Target: DUF1203 domain-containing protein.

Target sequence: MPFQIRALPFEPFAPLFALSDEELRARRAVRRVVDRTPGFPCRVSLRDAEPGETVLLVHYEHQPADSPYRAGHAIYVRAGAAEARPAVGEVPDVLRRRLLSVRAFDDTAMMLGAEVVDGNDLAPLIDRFFDDPRVAYLHLHNAKPGCYAARVDRLQPPSPGDTT

Starting binder sequence: MSDRELLSLLMDAYMAFVFYKYDNPRGSDRDFLRDYLRNRRSGRKLARAFREDPELKDRMLDLMQESYYGKDPLLFGRKAGLLRER

Folding the sequences together gives this model.
């Protein structure tokens, strides 16, 4: 099943970069200057930030739906990040190099299943999840720290003749 | 409500707005704000501030639209803390 991995847009986070450190702390956000790579994976660019770059560590509600699975987690965003647009079937290197928790959701944001997978084996697992027509999308999390990494969409919704 | 708490709530609302427009580019800005203020915990706290200062709500909506449609993504962050000041 063709799929596409989705980054976050930068614009929702951009105004946070205008805030002082004190203002960021008041909303439980932190400015960091990156001192190593890897270690600071940006959810907008889907790349690790490079030493010397500014990132924000911010709370992001990756599942805002009216569902028991409503959830958020801390994520990094690079200053001035360009939104990644992975090609169909492309798995960005930032994901391939990590152990991932993959979570499948239906169109009411109820979790249908989950698996842990080496990022190098992500694509076949996505394929298997999307064989179930109830799966509307997937969320990828970094399995060790638990934080949201990316969303996965199917490119072709089930046709009207499918069993769904 | 302190100035710091208000700034945080305003930033949360703008962030939610930009995500909303990303997913719903033809969606109504006023409908978004009405629904946000009613349905989210952060929104309900912000609604209380707007009841105490109705002009604050209008100024927030104006800044939200100026920031988003003017394509100056830093503007909301620079000015949101000044909205109680005229």
């Amino acid at each position: 099943m063709p799929f596409q991995i989705r980054a976050l847009p930068f614009e929702p986070f951009a105004p946070l970069f205008a805030l002082s450190d004190e203002e960021l702390r008041a909303r439980r956000a932190v400015r960091r200057v990156v001192d190593r790579t890897p270690g600071f994976p940006c959810r907008v660019s889907l790349r690790d930030a490079e030493p010397g770059e500014t990132v924000l560590l911010v709370h992001y509600e990756h599942q805002p739906a009216d569902s028991p699975y409503r959830a958020g987690h801390a994520i990094y965003v690079r200053a001035g990040a360009a939104e990644a647009r992975p090609a169909v079937g492309e798995v960005p290197d930032v994901l391939r190099r990590r152990l991932l928790s993959v979570r499948a959701f239906d169109d009411t944001a109820m979790m249908l299943g989950a698996e842990v997978v080496d990022g190098n084996d992500l694509a076949p697992l996505i394929d298997r999840f999307f064989d179930d027509p109830r799966v509307a999308y997937l969320h990828l999390h970094n399995a060790k720290p638990g934080c949201y990494a990316a969303r996965v969409d199917r490119l072709q919704p089930p046709s009207p003749g499918d069993t769904t | 409500m302190s100035d710091r708490e208000l700034l945080s709530l305003l930033m949360d609302a703008y962030m939610a707005f930009v995500f909303y427009k990303y997913d719903n580019p033809r969606g109504s800005d006023r409908d978004f704000l009405r629904d946000y203020l009613r349905n989210r915990r952060s929104g309900r706290k912000l609604a209380r501030a707007f009841r105490e200062d109705p002009e604050l709500k209008d100024r927030m909506l104006d800044l939200m639209q100026e920031s988003y449609y003017g394509k100056d993504p830093l503007l909301f962050g620079r000015k949101a803390g000044l909205l109680r000041e005229r």

All structures here are computer models, and every effect on binding is predicted from them rather than measured.

## Design 1: p.Ser8Asp

Ser8, in the binder's first helix, only grazes target Arg27. Judged against the baseline, for now the starting binder, p.Ser8Asp confers diminished predicted binding.

The aspartate rests against Arg27 and forms a salt bridge with it, so the contacts do not explain the loss. Possibly the cost of stripping water from the carboxylate outweighs the pairing. Ser8 stays.

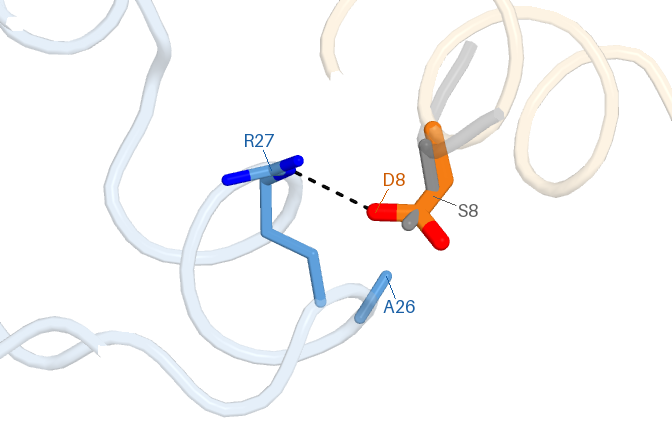
Binder mutation p.Ser8Asp, with the old side chain in gray, the new one in orange, and target Ala26 and Arg27 in blue. Only one of the repeated predictions is pictured each time, with dashes for its possible hydrogen bonds; the text goes by what most predictions agree on, which may be fewer bonds.

## Design 2: p.Phe19Asn

Binder Phe19, further along helix 1, nestles among target Pro9, Pro12, Phe13 and Tyr60. According to the prediction, the p.Phe19Asn variant binds far worse than the baseline.

The binder can no longer be placed on the target with confidence. Proline and aromatic rings offer a largely nonpolar surface, for which a small polar amide is probably a poor partner. Phe19 is kept.

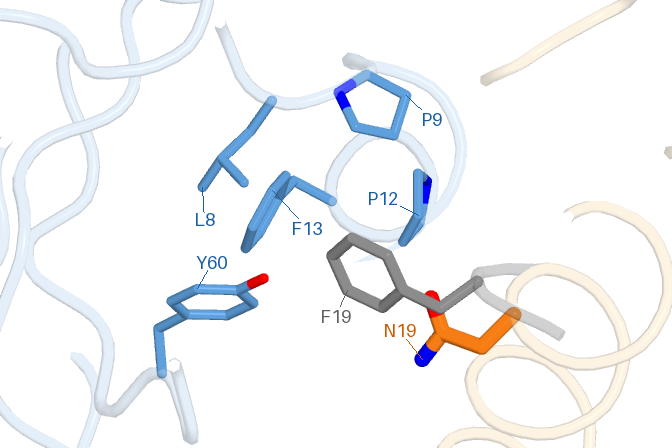
Binder mutation p.Phe19Asn, with target Leu8, Pro9, Pro12, Phe13 and Tyr60.

## Design 3: p.Arg4Trp, p.Asp12Glu, p.Val18Met

In binder helix 1, Arg4 lies against target Ala26, Asp12 forms a salt bridge with target Arg27, and Val18 contacts target Glu11 and Pro12. Together, p.Arg4Trp, p.Asp12Glu and p.Val18Met make a worse predicted binder.

Trp4 spreads over target Glu22, Glu23 and Ala26, Met18 keeps the valine's partners, and Glu12 hardly reaches Arg27. The blame cannot be divided, but broader contact at position 4 is evidently not enough to carry the set. All three are dropped.

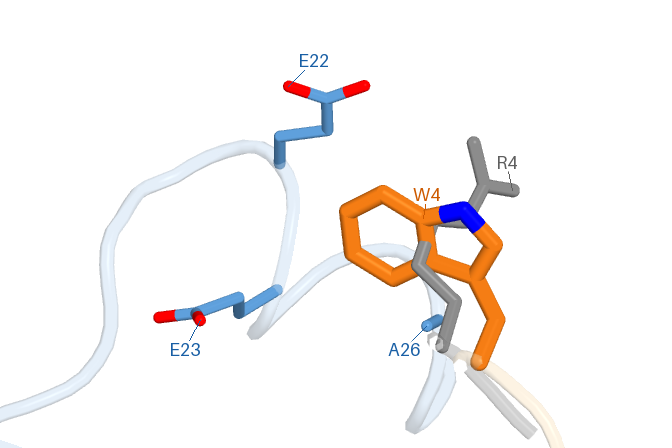
Binder mutation p.Arg4Trp, with target Glu22, Glu23 and Ala26.

## Design 4: p.Asp12Ser

Here binder Asp12, the salt-bridge partner of target Arg27, changes alone. The p.Asp12Ser variant's modelled affinity is higher than the baseline's.

Serine makes a hydrogen bond to Arg27 instead. A small neutral hydroxyl may satisfy the arginine while shedding water more cheaply than a carboxylate, a reading that also fits design 1. This variant becomes the baseline.

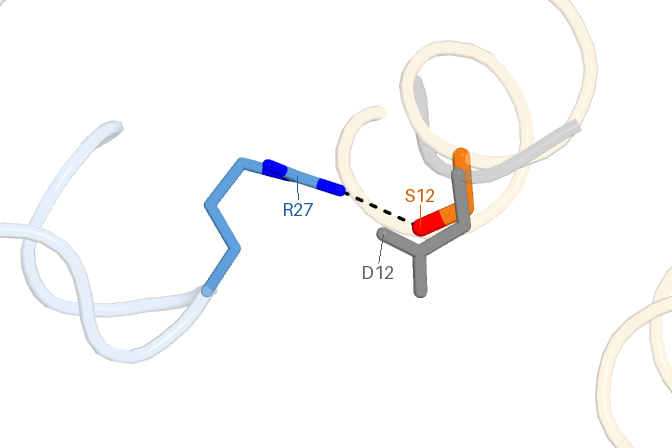
Binder mutation p.Asp12Ser, with target Arg27.

## Design 5: p.Leu7Phe

Leu7, in binder helix 1, leans on target Glu23. Judged against the baseline, p.Leu7Phe is predicted to confer greatly diminished binding.

The ring touches target Leu19 as well as Glu23. In binder helix 5, Pro73 gains contact with target Ala14 while Leu74 loses target Phe17. These distant changes suggest that the bulkier side chain shifts how the binder sits. Leu7 remains.

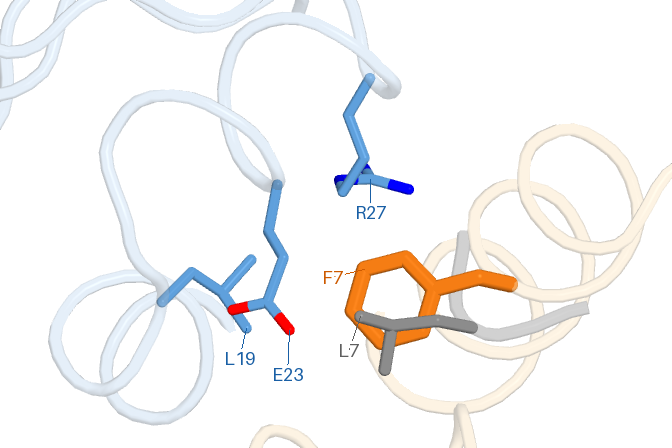
Binder mutation p.Leu7Phe, with target Leu19, Glu23 and Arg27.

## Design 6: p.Arg40Thr

Arg40, in a binder loop, forms a salt bridge with Glu61 on a target strand. According to the prediction, the p.Arg40Thr variant binds about as well as the baseline.

Threonine finds no lasting partner on the target, while binder Leu7 picks up target Leu19. The salt bridge may contribute little, as is common for charge pairs exposed to water, or the added packing may offset its loss. The baseline keeps Arg40.

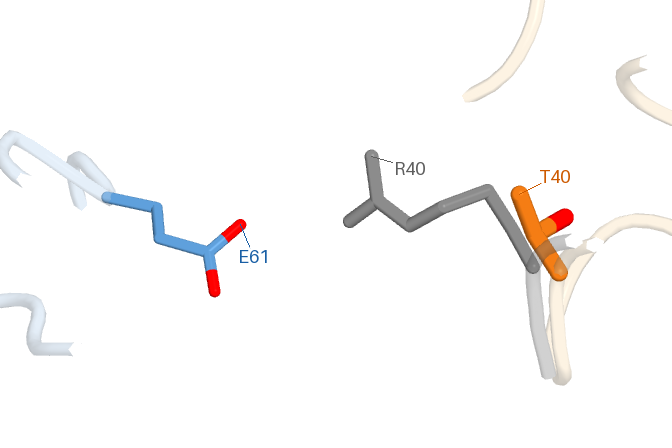
Binder mutation p.Arg40Thr, with target Glu61.

## Design 7: p.Leu7Ile

Binder Leu7, resting on target Glu23, is exchanged for its isomer. The p.Leu7Ile variant's computed affinity is far lower than the baseline's.

Isoleucine only brushes target Leu19 and Glu23. It matches leucine in size and is similarly nonpolar, but branches closer to the backbone, so shape is the likely problem. The mutation is discarded.

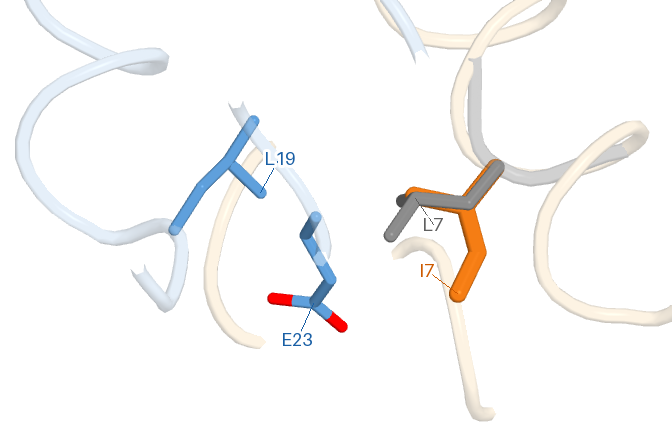
Binder mutation p.Leu7Ile, with target Leu19 and Glu23.

## Design 8: p.Val18Pro

Val18, in binder helix 1, sits against target Glu11 and Pro12. Judged against the baseline, p.Val18Pro confers sharply diminished predicted binding.

No reliable bound arrangement emerges. Proline lacks the backbone amide hydrogen that helical hydrogen bonding requires, so it probably distorts the helix right beside binder Phe19. Val18 stays.

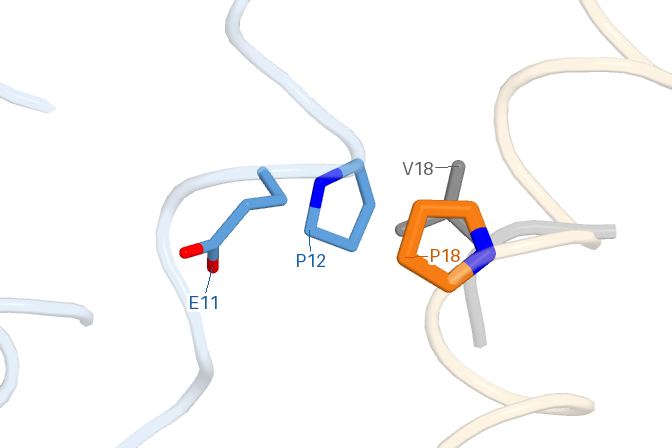
Binder mutation p.Val18Pro, with target Glu11 and Pro12.

## Design 9: p.Arg40Tyr

The binder's loop residue Arg40, paired with target Glu61, now becomes aromatic. According to the prediction, the p.Arg40Tyr variant binds much worse than the baseline.

Tyrosine makes no stable target contact, and binder Met15 loses its packing against target Pro12. Threonine gives up the same salt bridge without penalty, so that loss is an unlikely explanation. The ring may instead disturb the loop and, indirectly, helix 1. Arg40 is retained.

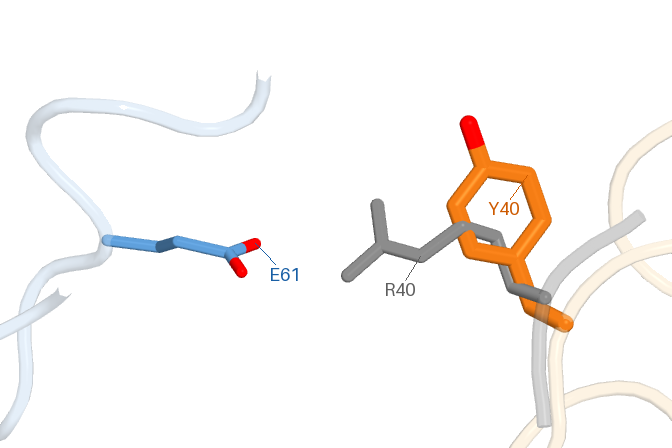
Binder mutation p.Arg40Tyr, with target Glu61.

## Design 10: p.Leu7Asn

Binder Leu7, which contacts target Glu23, is replaced by a polar residue of similar outline. The prediction for p.Leu7Asn: a far worse binder.

Asparagine has no consistent contact with the target, although binder Tyr68 now meets target Glu11. The amide probably prefers water to the surface that leucine covers. The baseline is unchanged.

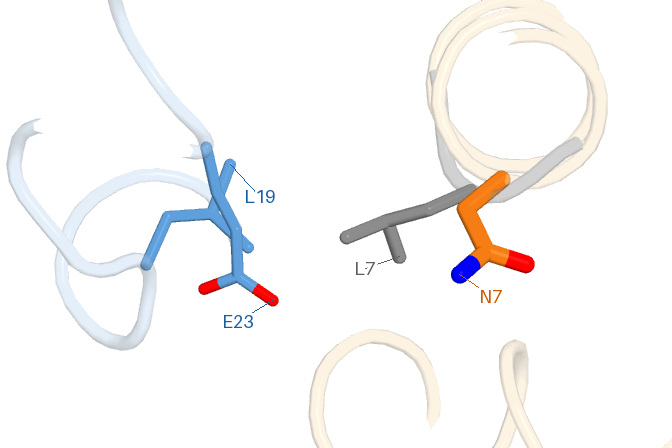
Binder mutation p.Leu7Asn, with target Leu19 and Glu23.

## Design 11: p.Ser8Ala

In the baseline, binder Ser8 lightly touches target Ala26 and Arg27. The p.Ser8Ala variant's expected affinity is about the same as the baseline's.

Alanine settles against both residues. Binder Met15, Tyr68 and Phe76 also gain contacts, with target Arg27, Glu11 and Pro15 respectively, yet these bring no evident benefit. Position 8 seems to accept either small neutral side chain, and Ser8 stays.

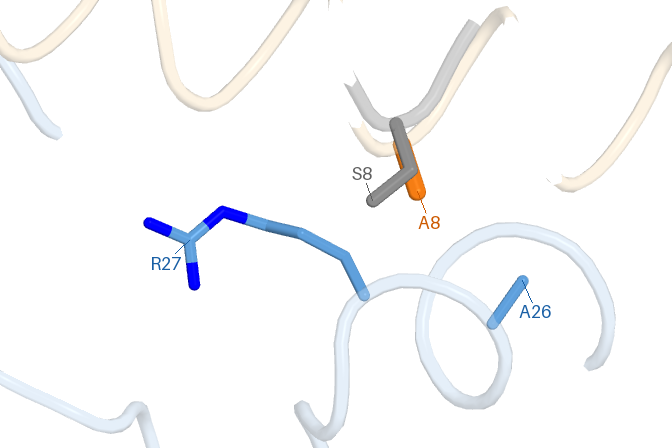
Binder mutation p.Ser8Ala, with target Ala26 and Arg27.

## Design 12: p.Leu7Lys

Binder Leu7 lies against the acidic target residue Glu23, and this mutation puts a positive charge there. Judged against the baseline, p.Leu7Lys confers much weaker predicted binding.

Lysine keeps the Glu23 contact and adds a salt bridge. However, binder Met15 loses target Pro12, and binder Leu74 loses target Phe17 and Ala18. The charge pair apparently cannot replace leucine's fit, which may help seat the rest of the interface. Leu7 is kept.

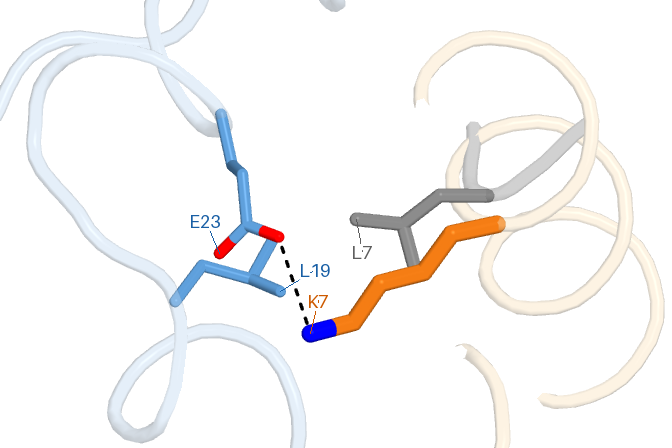
Binder mutation p.Leu7Lys, with target Leu19 and Glu23.

## Design 13: p.Phe19Leu

Binder Phe19, set among target Pro9, Pro12, Phe13 and Tyr60, becomes a smaller nonpolar residue. According to the prediction, the p.Phe19Leu variant binds far worse than the baseline.

Leucine reaches only Pro12. Taken with the asparagine result, this suggests that being nonpolar is insufficient and that the patch needs the reach and flat face of a ring. Phe19 remains.

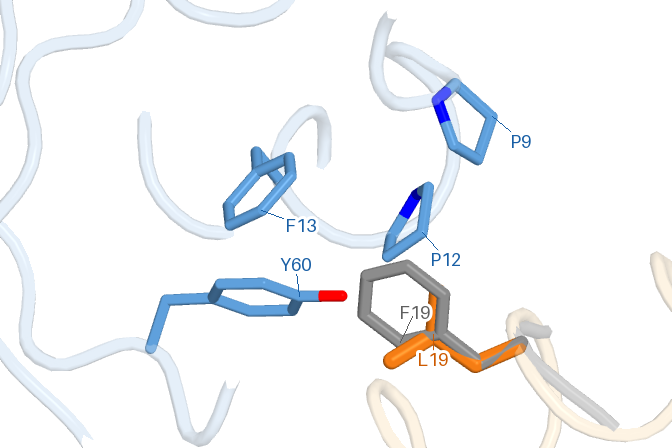
Binder mutation p.Phe19Leu, with target Pro9, Pro12, Phe13 and Tyr60.

## Design 14: p.Tyr22Arg, p.Pro73Tyr, p.Leu74Ala

Tyr22, in binder helix 1, rests on target Pro9 and hydrogen-bonds to target Glu83. In binder helix 5, Pro73 skims target Ala14 and Pro15, and Leu74 contacts target Phe17 and Ala18. Together, p.Tyr22Arg, p.Pro73Tyr and p.Leu74Ala make a better predicted binder.

Arg22 keeps the Pro9 contact and forms a salt bridge with Glu83, though it approaches the like charge of target Arg85. Tyr73 lies against target Glu11, while Ala74 only grazes target Ala14, Pro15 and Ala18. The gain could come from the charge pair, the tyrosine's packing or a more relaxed helix 5, but no mutation is tested alone. All three enter the baseline.

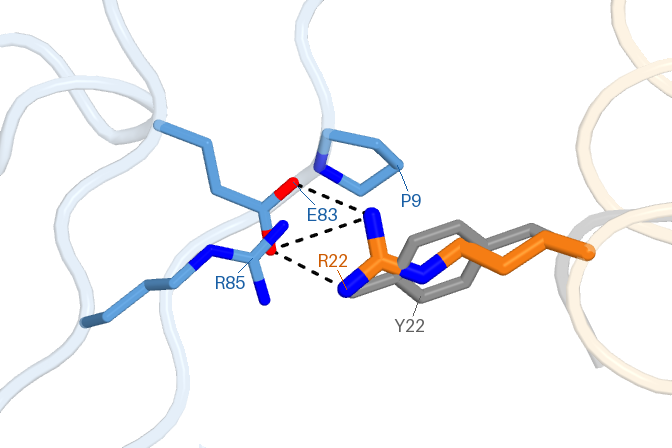
Binder mutation p.Tyr22Arg, with target Pro9, Glu83 and Arg85.

## Design 15: p.Met11Val

Met11, in binder helix 1, covers target Pro15, Leu16 and Leu19. The p.Met11Val variant's modelled affinity is higher than the baseline's.

Valine makes only glancing contact with those residues and target Arg27, so the contacts do not account for the gain. Perhaps a compact side chain loses less freedom on binding, or lets its neighbors settle better. Val11 is carried forward.

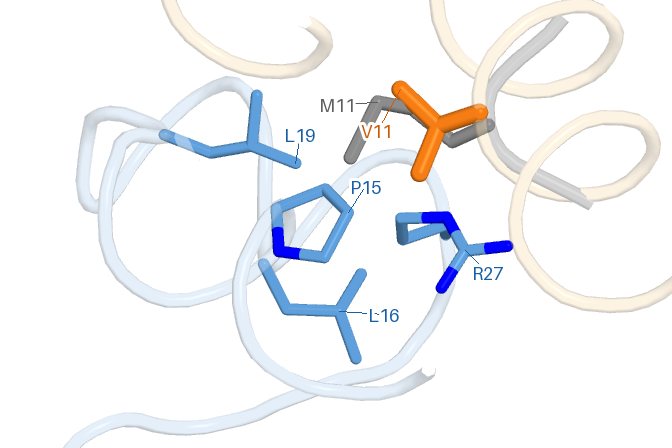
Binder mutation p.Met11Val, with target Pro15, Leu16, Leu19 and Arg27.

## Design 16: p.Arg4Asp, p.Val18Tyr, p.Ala74Asp

Binder Arg4 now forms a salt bridge with target Glu22 and rests on target Ala26. Binder Val18 contacts target Glu11 and Pro12, and binder Ala74 meets target Ala14. Judged against the baseline, p.Arg4Asp, p.Val18Tyr and p.Ala74Asp together confer greatly diminished predicted binding.

Asp4 still touches Ala26 but brings negative charge close to target Glu22 and Glu23. Tyr18 keeps the valine's partners, adds target Pro9 and hydrogen-bonds to Glu11, while Asp74 stays on Ala14. Repulsion at position 4 is plausible, but so is crowding at 18 or a charge against nonpolar surface at 74. None is kept.

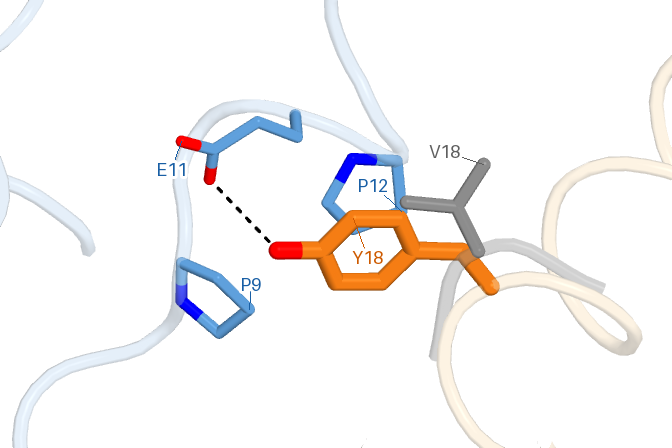
Binder mutation p.Val18Tyr, with target Pro9, Glu11 and Pro12.

## Design 17: p.Arg4Gln

Binder Arg4, partner of target Glu22 and Ala26, changes alone to a neutral residue. According to the prediction, the p.Arg4Gln variant binds much as the baseline does.

Glutamine gives up the salt bridge and keeps the Ala26 contact, which suggests that the positive charge is dispensable here. Arg4 stays.

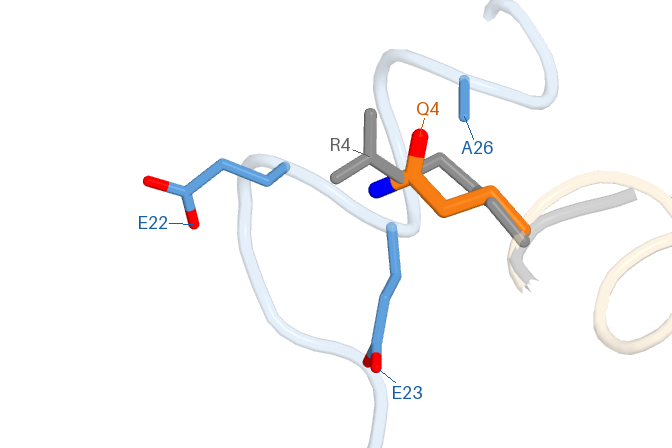
Binder mutation p.Arg4Gln, with target Glu22, Glu23 and Ala26.

## The resulting binder

The best binder is design 15, which carries p.Met11Val, p.Asp12Ser, p.Tyr22Arg, p.Pro73Tyr and p.Leu74Ala. It is predicted to bind far better than the starting binder, and its interface is modelled with confidence.

Final sequence: MSDRELLSLLVSAYMAFVFYKRDNPRGSDRDFLRDYLRNRRSGRKLARAFREDPELKDRMLDLMQESYYGKDYALFGRKAGLLRER

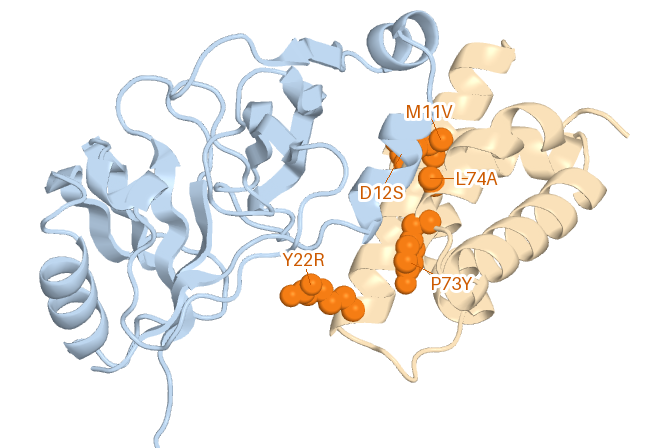
The whole final complex, with the target in pale blue, the binder in pale orange, and side chains that differ from the start as orange spheres.

## What this target wants

The predictions favor an interface carried by binder helix 1, with closely fitted nonpolar side chains at its most sensitive positions. These are phenylalanine at 19, against target Pro9, Pro12, Phe13 and Tyr60, and leucine at 7, against target Leu19 and Glu23. Even conservative replacements at either position fare much worse. Between them, binder Tyr14, Met15 and Val18 cover the target helix from Glu11 to Leu16, although positions 14 and 15 are never varied.

Near target Arg27, the predictions favor small neutral binder residues: serine at 12, and serine or alanine at 8. They also prefer valine to methionine at 11. Binder Arg22, Tyr73 and Ala74 are favored as a set, while the salt bridges from binder positions 4 and 40 appear optional.

The predictions argue against aspartate at binder positions 8 and 12, proline at 18, tyrosine at 40 and, less certainly, an acid at 4. Above all, they favor preserving the fit of binder Leu7 and Phe19, even where a replacement offers an extra contact or a salt bridge.